Biochemist: What is the target, and where does the binder sit?

Structural biologist: It is a UPF0033 domain-containing protein from Hahellaceae. The binder, a nanobody, sits where a helix, a strand and neighbouring loops meet. All structures and binding effects here are computed, not measured.

Biochemist: These are the sequences, each numbered sequentially, without antibody conventions.

Target: MDQSSQKSGRESSAISPVSPTRVRKLDLRGLRCPMPLLKTKLALKTLAPDEILEVTADDAGTRKDFPAFMRLSHFDLVEMRVEGECFIYHIIHEQAQVAQPTTESSLPND

Starting nanobody: QVQLQESGGGLVQAGGSLRLSCAASERIDSFAAMGWFRQAPGREREFLAQISIFSGKTYYAESVKDRTTISRDNAKNTVYLEMNNLNADDTGIYFCAAARVPIGYSESDYDYWGQGTQVTVSS

The two are predicted to dock like this:
Amino acid sequence: MDQSSQKSGRESSAISPVSPTRVRKLDLRGLRCPMPLLKTKLALKTLAPDEILEVTADDAGTRKDFPAFMRLSHFDLVEMRVEGECFIYHIIHEQAQVAQPTTESSLPND
Amino acid sequence: QVQLQESGGGLVQAGGSLRLSCAASERIDSFAAMGWFRQAPGREREFLAQISIFSGKTYYAESVKDRTTISRDNAKNTVYLEMNNLNADDTGIYFCAAARVPIGYSESDYDYWGQGTQVTVSS
């Protein structure tokens, strides 16, 4: 049995810039496809590495659109939940790649 | 208490395929990510693959990316690892792991671990 909370030499201090700790809210209720995704993409252009983007939407199409977009992006969807008739999404910058192949040394900036 | 249970290990012939399952005791959409690691005798645990539970986005260690697939089935509360073209260096204990917030691909970035399942590749 090796299950446990373990400490590593990479233990984060209060200055870990890739650990998302701040929530930025985006309320997209009342909008229909494609507007929730488009406004989310726009907001992501300015998302800081330590921020979580919390999107609130009520268009059920976002439940397919958001996962599909995030799968192809440099962002990651880390929560999807239903609250009443609304959908809540949390999105962060994708963690640094350990193993993904890249043939280019110049990557787009965030 | 979060419980992860691996299955599908055992003896495999060289050139064959490995298909592992990891069942979680709670819904896997309570985690942001799940992943697979392995530990060869005398070595540290090695990252193999991670899947982002909500988006389905997948990540692989360079050494295995060309022959490995991670997937999930939310309805069955299960994550899978498939690995093809096995060789003796793939022998080891394979572990499923889960994280509430994925901040990396190392052992220390995962919060919950299974017991592991032995895979032995014979020639």

Each variant is compared with its parent, the best design so far. Do the binder replacements serine 55 to asparagine, tyrosine 105 to phenylalanine, serine 108 to leucine and aspartate 111 to tryptophan improve binding?

Structural biologist: No, predicted binding is worse. In the parent, Ser55 in CDR2 hydrogen-bonds to target Asp76, and Tyr105 in CDR3 lies against target Gln95, Gln97 and Val98. The other positions make no lasting contact. The variant has no reliable placement, so the cause is unclear.

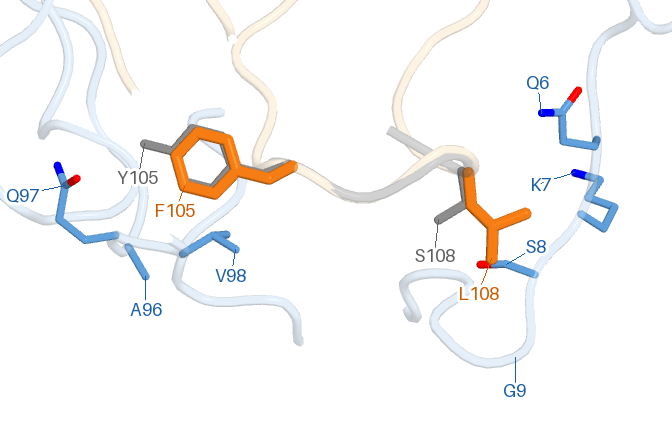
Tyrosine 105 to phenylalanine and serine 108 to leucine, overlaid on the parent's pose near target Gln97 and Val98, with old side chains gray, new ones orange and target residues blue. Only one of the repeated predictions is pictured each time, with dashes for its possible hydrogen bonds; some don't hold up in repeat predictions, and the text doesn't count them.

Biochemist: What is the impact of serine 55 to lysine with tyrosine 112 to arginine?

Structural biologist: Negative, the predictions say, with no settled pose. Tyr112 has no regular contact to lose. Lysine could pair with target Asp76, but may be too long for serine's place.

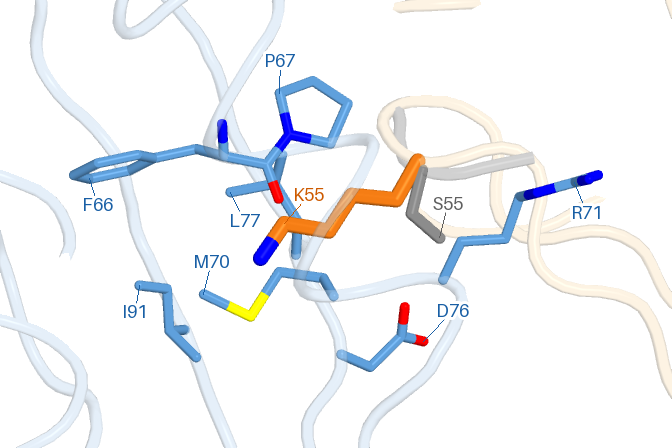
Serine 55 to lysine, overlaid near target Arg71 and Asp76.

Biochemist: With lysine 57 to arginine and aspartate 109 to proline, does it hold on as well?

Structural biologist: Less well, as modelled, and its position is uncertain. Lys57 in CDR2 hydrogen-bonds to the backbone of target Ser73 and Phe75 and forms a salt bridge with Glu94. Arginine keeps the charge but may fit poorly, or proline may distort CDR3.

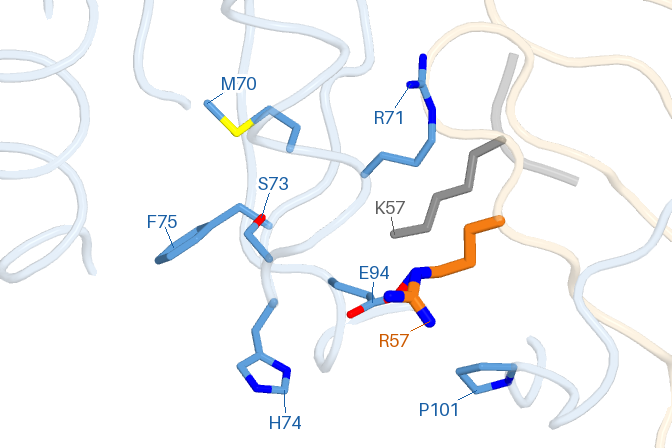
Lysine 57 to arginine, near target Ser73, Phe75 and Glu94.

Biochemist: Does serine 55 to proline with glycine 104 to serine bind more tightly or more loosely?

Structural biologist: More loosely, by prediction, with no clear pose. Proline lacks the hydroxyl that bonds to target Asp76. Gly104 only grazes target Gln95, though its flexibility could matter.

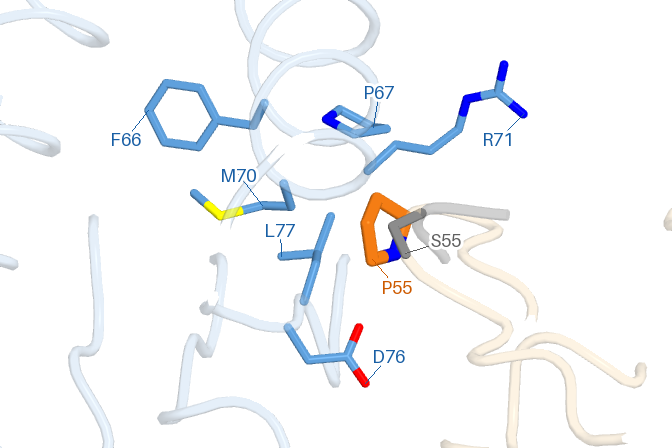
Serine 55 to proline, overlaid near target Arg71 and Asp76.

Biochemist: Do serine 55 to phenylalanine and glycine 56 to glutamate leave binding better or worse?

Structural biologist: Worse, as computed, and no placement is convincing. The ring cannot supply serine's hydrogen bond to target Asp76, while replacing Gly56, which has no stable contact, may strain the loop.

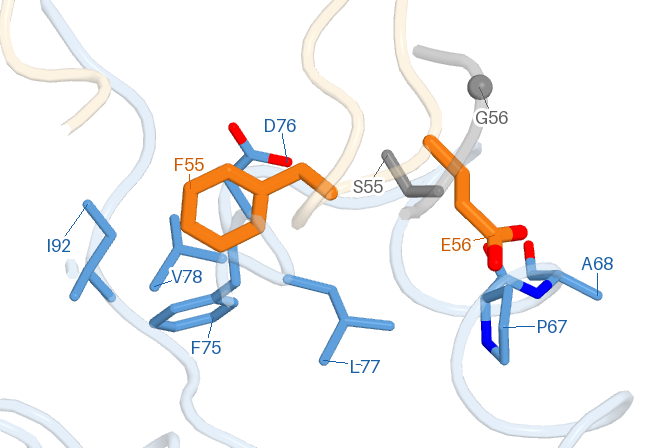
Serine 55 to phenylalanine and glycine 56 to glutamate, overlaid near target Asp76 and Leu77.

Biochemist: Is serine 55 to threonine with tyrosine 105 to phenylalanine a stronger binder?

Structural biologist: Yes, it is predicted to be stronger, and becomes the parent. The pose shifts, and Thr55 trades the bond to target Asp76 for packing against Met70 and Arg71, with its backbone hydrogen-bonding to Arg71. Phe105 keeps target Gln95 and Gln97 but leaves Val98. A small side chain seems to suit the helix, though either replacement could be responsible.

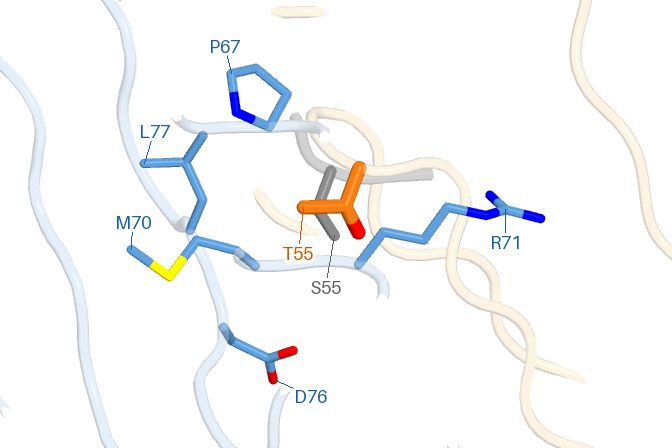
Serine 55 to threonine, near target Met70 and Arg71.

Biochemist: Do isoleucine 103 to valine and phenylalanine 105 to leucine improve binding?

Structural biologist: No, predicted binding is far worse, with no dependable pose. Ile103 only brushes target Gln95, whereas Phe105 rests against Gln95 and Gln97. Leucine may be a poor substitute for that flat ring.

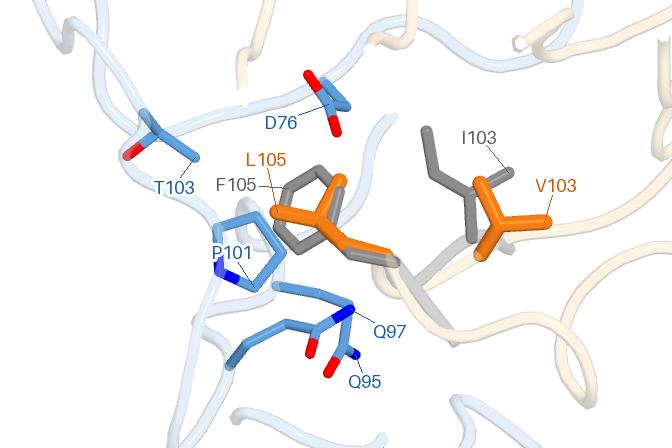
Isoleucine 103 to valine and phenylalanine 105 to leucine, overlaid near target Gln95 and Gln97.

Biochemist: What is the effect of lysine 57 to glutamate with phenylalanine 105 to tryptophan?

Structural biologist: Strongly negative in the model, which finds no firm placement. Glutamate cannot donate lysine's hydrogen bonds to the backbone of target Met70, Ser73 and Phe75, and would likely repel Glu94. The larger ring at 105 may contribute too.

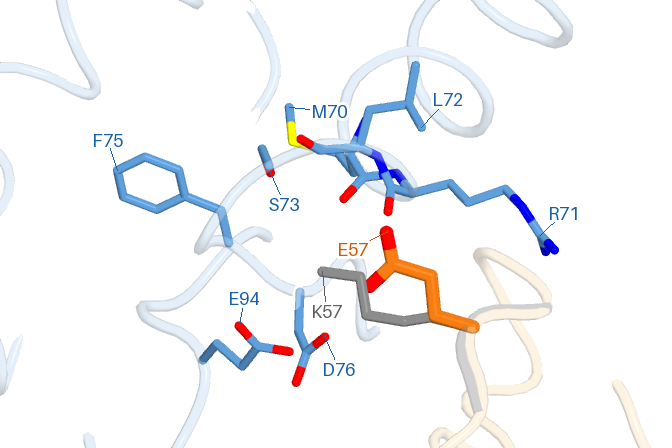
Lysine 57 to glutamate, overlaid near target Ser73, Phe75 and Glu94.

Biochemist: With serine 52 to asparagine and threonine 55 to serine, does it hold on as well?

Structural biologist: Even better, by prediction, and both replacements carry forward. Ser52 hardly reaches target Asp76, while the longer Asn52 hydrogen-bonds to the backbone of Leu77. In the shifted pose, Ser55 loses the backbone bond to target Arg71 but adds packing against Pro67. Lys57 exchanges its bond to target Met70 for a salt bridge with Asp76, and binder Tyr59 reaches target Gln97. Asparagine's hold on the strand plausibly helps.

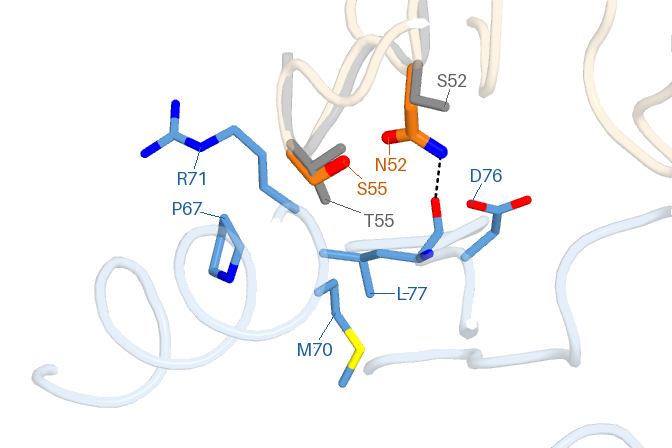
Serine 52 to asparagine and threonine 55 to serine, near target Pro67, Asp76 and Leu77.

Biochemist: Does asparagine 52 to serine with phenylalanine 54 to tyrosine bind more tightly or more loosely?

Structural biologist: Much more loosely, as computed. Tyr54 covers the same target stretch as phenylalanine, Leu77 to Met80, but Ser52 bonds to Asp76 instead of the Leu77 backbone. The pose shifts, breaking the Lys57 salt bridge with target Asp76 and the Tyr59 hydrogen bond to target Glu94. That fits a role for asparagine, without clearing the tyrosine.

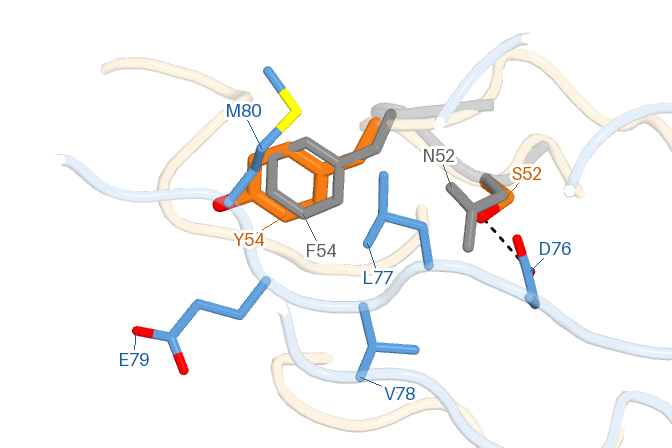
Asparagine 52 to serine and phenylalanine 54 to tyrosine, along target Asp76 to Met80.

Biochemist: Do phenylalanine 54 to asparagine and glycine 56 to alanine leave binding better or worse?

Structural biologist: Far worse in the prediction, with the pose unresolved. A small polar amide probably cannot replace the ring against target Leu77, Val78 and Met80. Gly56 merely skims target Arg71, but may shape the loop.

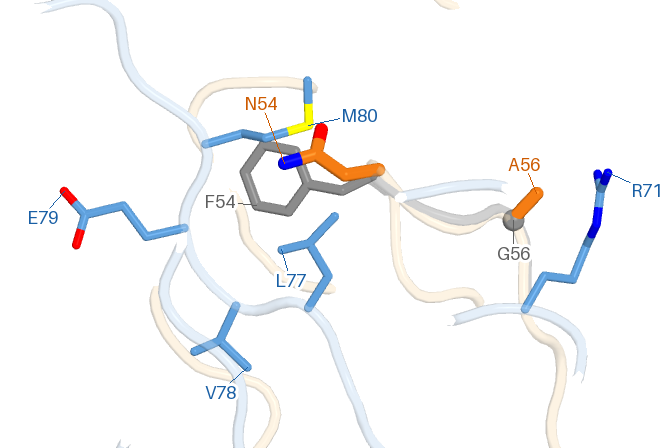
Phenylalanine 54 to asparagine and glycine 56 to alanine, overlaid near target Arg71, Leu77 and Met80.

Biochemist: Is the variant with lysine 57 to proline, tyrosine 59 to asparagine, arginine 100 to alanine and valine 101 to glycine stronger?

Structural biologist: No, it is expected to be much weaker, and has no trustworthy pose. It removes the lysine and tyrosine that both engage target Asp76 and Glu94, along with Val101's packing and Arg100's faint touch on target Val78. Any of these losses could matter.

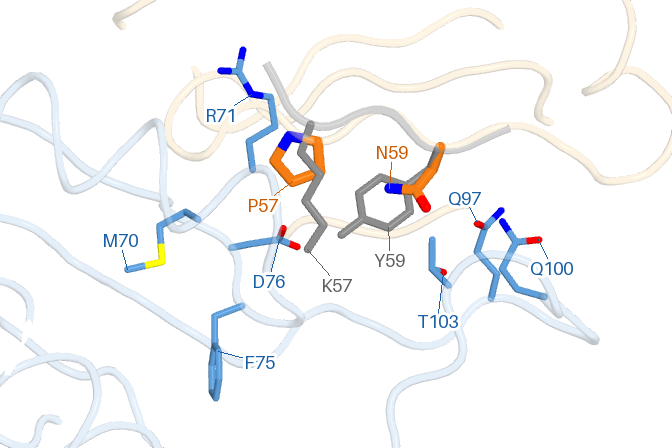
Lysine 57 to proline and tyrosine 59 to asparagine, overlaid near target Phe75, Asp76 and Gln97.

Biochemist: Do alanine 32 to phenylalanine and asparagine 52 to aspartate improve binding?

Structural biologist: No, modelled binding is far worse, with no clear placement. Ala32 in CDR1 sits against target Val78, where a ring may crowd. Aspartate lacks asparagine's hydrogen-bond donor, which may cost the bond to target Leu77, and brings negative charge near Asp76.

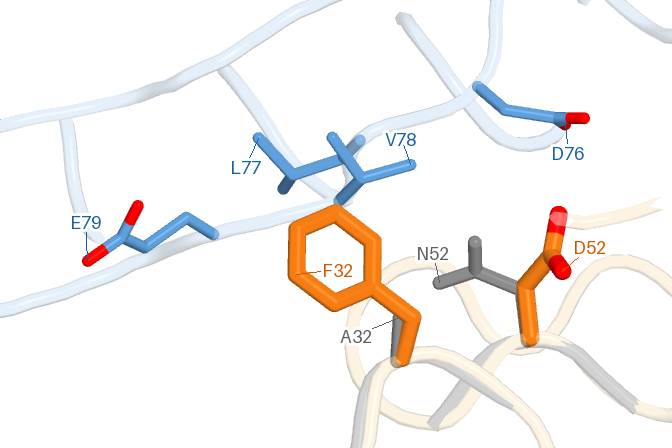
Alanine 32 to phenylalanine and asparagine 52 to aspartate, overlaid near target Asp76, Leu77 and Val78.

Biochemist: What is the impact of isoleucine 53 to leucine, proline 102 to lysine, isoleucine 103 to arginine and serine 106 to arginine?

Structural biologist: Positive, the predictions say, making this the parent. Pro102 has no lasting contact in the outgoing parent. In a shifted pose, Lys102 takes over Ile103's packing on target Asp76 and Val78, forms a salt bridge with Asp76 and bonds backbone to backbone with Val78. Unlike proline, lysine offers both a charge and a backbone NH.

Arg103 only grazes target Gln95, Arg106 gains contact with Val98, and position 53 stays uninvolved. Asn52 adds a bond to target Asp76, while Lys57 gives up that residue and regains Met70. Lys102 is an appealing explanation, but no variant isolates it.

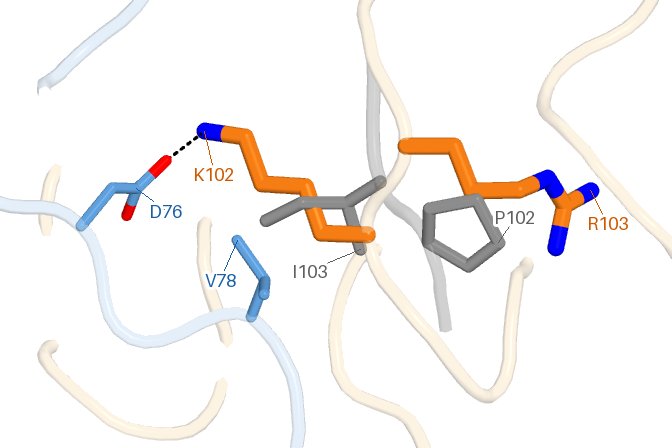
Proline 102 to lysine and isoleucine 103 to arginine near target Asp76 and Val78, with the old binder overlaid on the new pose.

Biochemist: With tyrosine 59 to isoleucine and arginine 100 to tyrosine, does it hold on as well?

Structural biologist: Far less well, as modelled. Tyr59 packs against and hydrogen-bonds to target Glu94, while Ile59, lacking a hydroxyl, meets Gln97 instead as the pose shifts. Tyr100 gains only glancing contact with target Val78 and Glu79, probably too little to compensate.

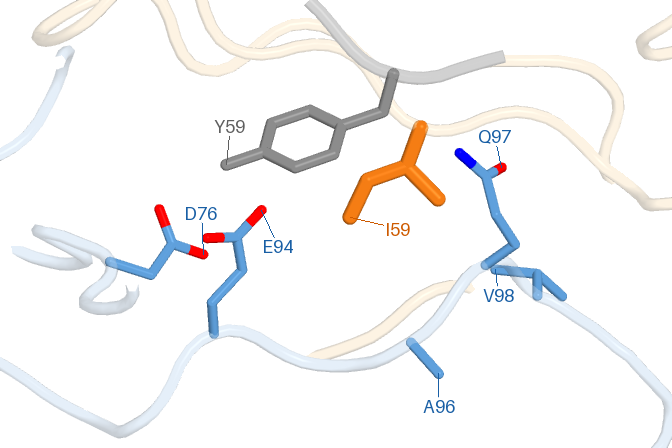
Tyrosine 59 to isoleucine, near target Glu94 and Gln97.

Biochemist: Does the variant with phenylalanine 54 to serine, serine 55 to alanine, lysine 57 to serine and tyrosine 59 to leucine bind more tightly or more loosely?

Structural biologist: Much more loosely, by prediction, with no settled pose. CDR2 loses its ring against target Leu77 and Met80 and both its partners for Glu94, so no single replacement can be blamed.

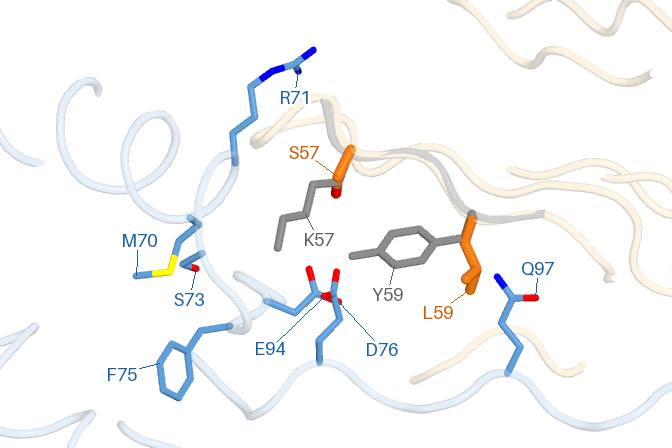
Lysine 57 to serine and tyrosine 59 to leucine, overlaid near target Ser73, Phe75 and Glu94.

Biochemist: Do phenylalanine 54 to isoleucine, serine 55 to leucine, lysine 57 to isoleucine and valine 101 to threonine leave binding better or worse?

Structural biologist: Far worse, as computed. Ile54 still lies along the strand, Leu55 packs against target Pro67, Met70 and Leu77, and Thr101 adds a hydrogen bond to target Glu79. But in the shifted pose Ile57 keeps none of lysine's contacts, and Tyr59 leaves target Glu94. Extra hydrophobic packing apparently cannot replace that polar network.

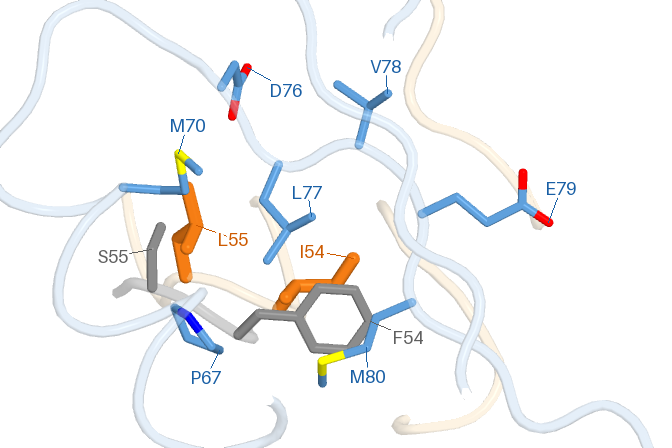
Phenylalanine 54 to isoleucine and serine 55 to leucine, near target Pro67, Met70 and Leu77.

Biochemist: Is the variant with phenylalanine 54 to serine, serine 55 to glycine, arginine 103 to tyrosine and phenylalanine 105 to glycine stronger?

Structural biologist: No, it is predicted to be much weaker, with no reliable placement. It removes the rings resting on target Met80 and Gln97 and trims the side chain against the helix, probably sacrificing too much packing.

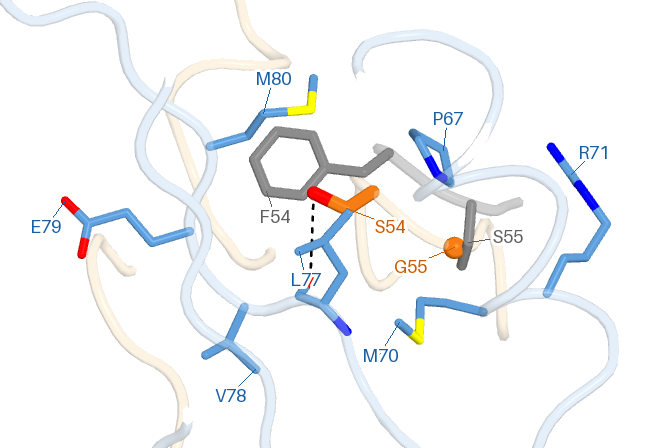
Phenylalanine 54 to serine and serine 55 to glycine, overlaid near target Met70, Leu77 and Met80.

Biochemist: Do alanine 32 to leucine and phenylalanine 54 to tryptophan improve binding?

Structural biologist: No, predicted binding is far worse. Leu32 presses on target Val78, which alanine only brushes. Trp54 keeps target Met80 and bonds through its backbone to Arg71, but loses Leu77 and Glu79. The binder adopts a different pose, suggesting the added bulk does not fit.

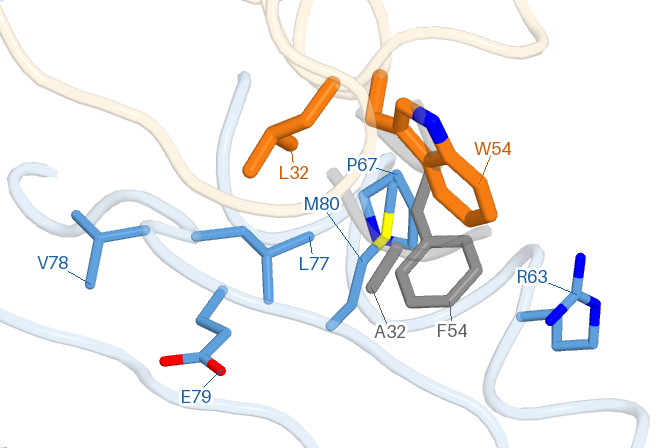
Alanine 32 to leucine and phenylalanine 54 to tryptophan, along target Leu77 to Met80.

Biochemist: Which design is best overall?

Structural biologist: The one carrying serine 52 to asparagine, isoleucine 53 to leucine, proline 102 to lysine, isoleucine 103 to arginine, tyrosine 105 to phenylalanine and serine 106 to arginine. Its predicted binding is far better than the start's, and its interface is modelled with confidence.

Final nanobody: QVQLQESGGGLVQAGGSLRLSCAASERIDSFAAMGWFRQAPGREREFLAQINLFSGKTYYAESVKDRTTISRDNAKNTVYLEMNNLNADDTGIYFCAAARVKRGFRESDYDYWGQGTQVTVSS

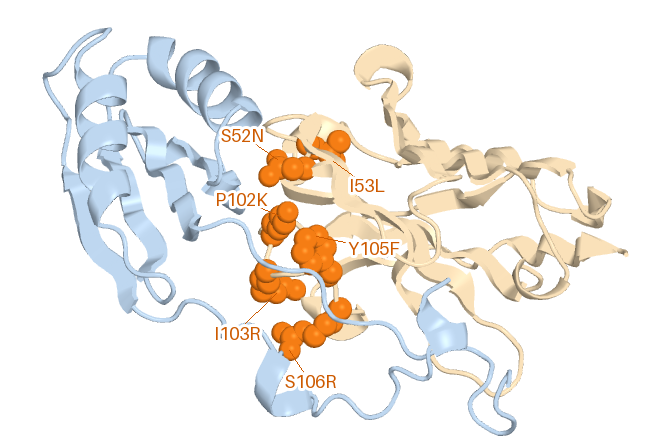
The final complex, with the target pale blue, the binder pale orange and side chains that differ from the start as orange spheres.

Biochemist: What does this target want from a binder?

Structural biologist: The predictions favor a CDR2 that combines hydrogen bonding with well-sized packing. That means asparagine at 52 for target Asp76 and the Leu77 backbone, phenylalanine at 54 along the strand, and serine or threonine at 55 against the helix. Lysine at 57 serves the target's loop backbone and Glu94, which tyrosine at 59 also engages. In CDR3, they favor lysine at 102 for target Asp76 and Val78, with phenylalanine at 105 and arginine at 106 against target Gln97 and Val98.

They disfavor acidic side chains at 52 or 57, bulk at 32 or 55, and giving up Phe54, Gly56, Lys57 or Tyr59. Since every variant combines replacements, each single-position preference remains an inference.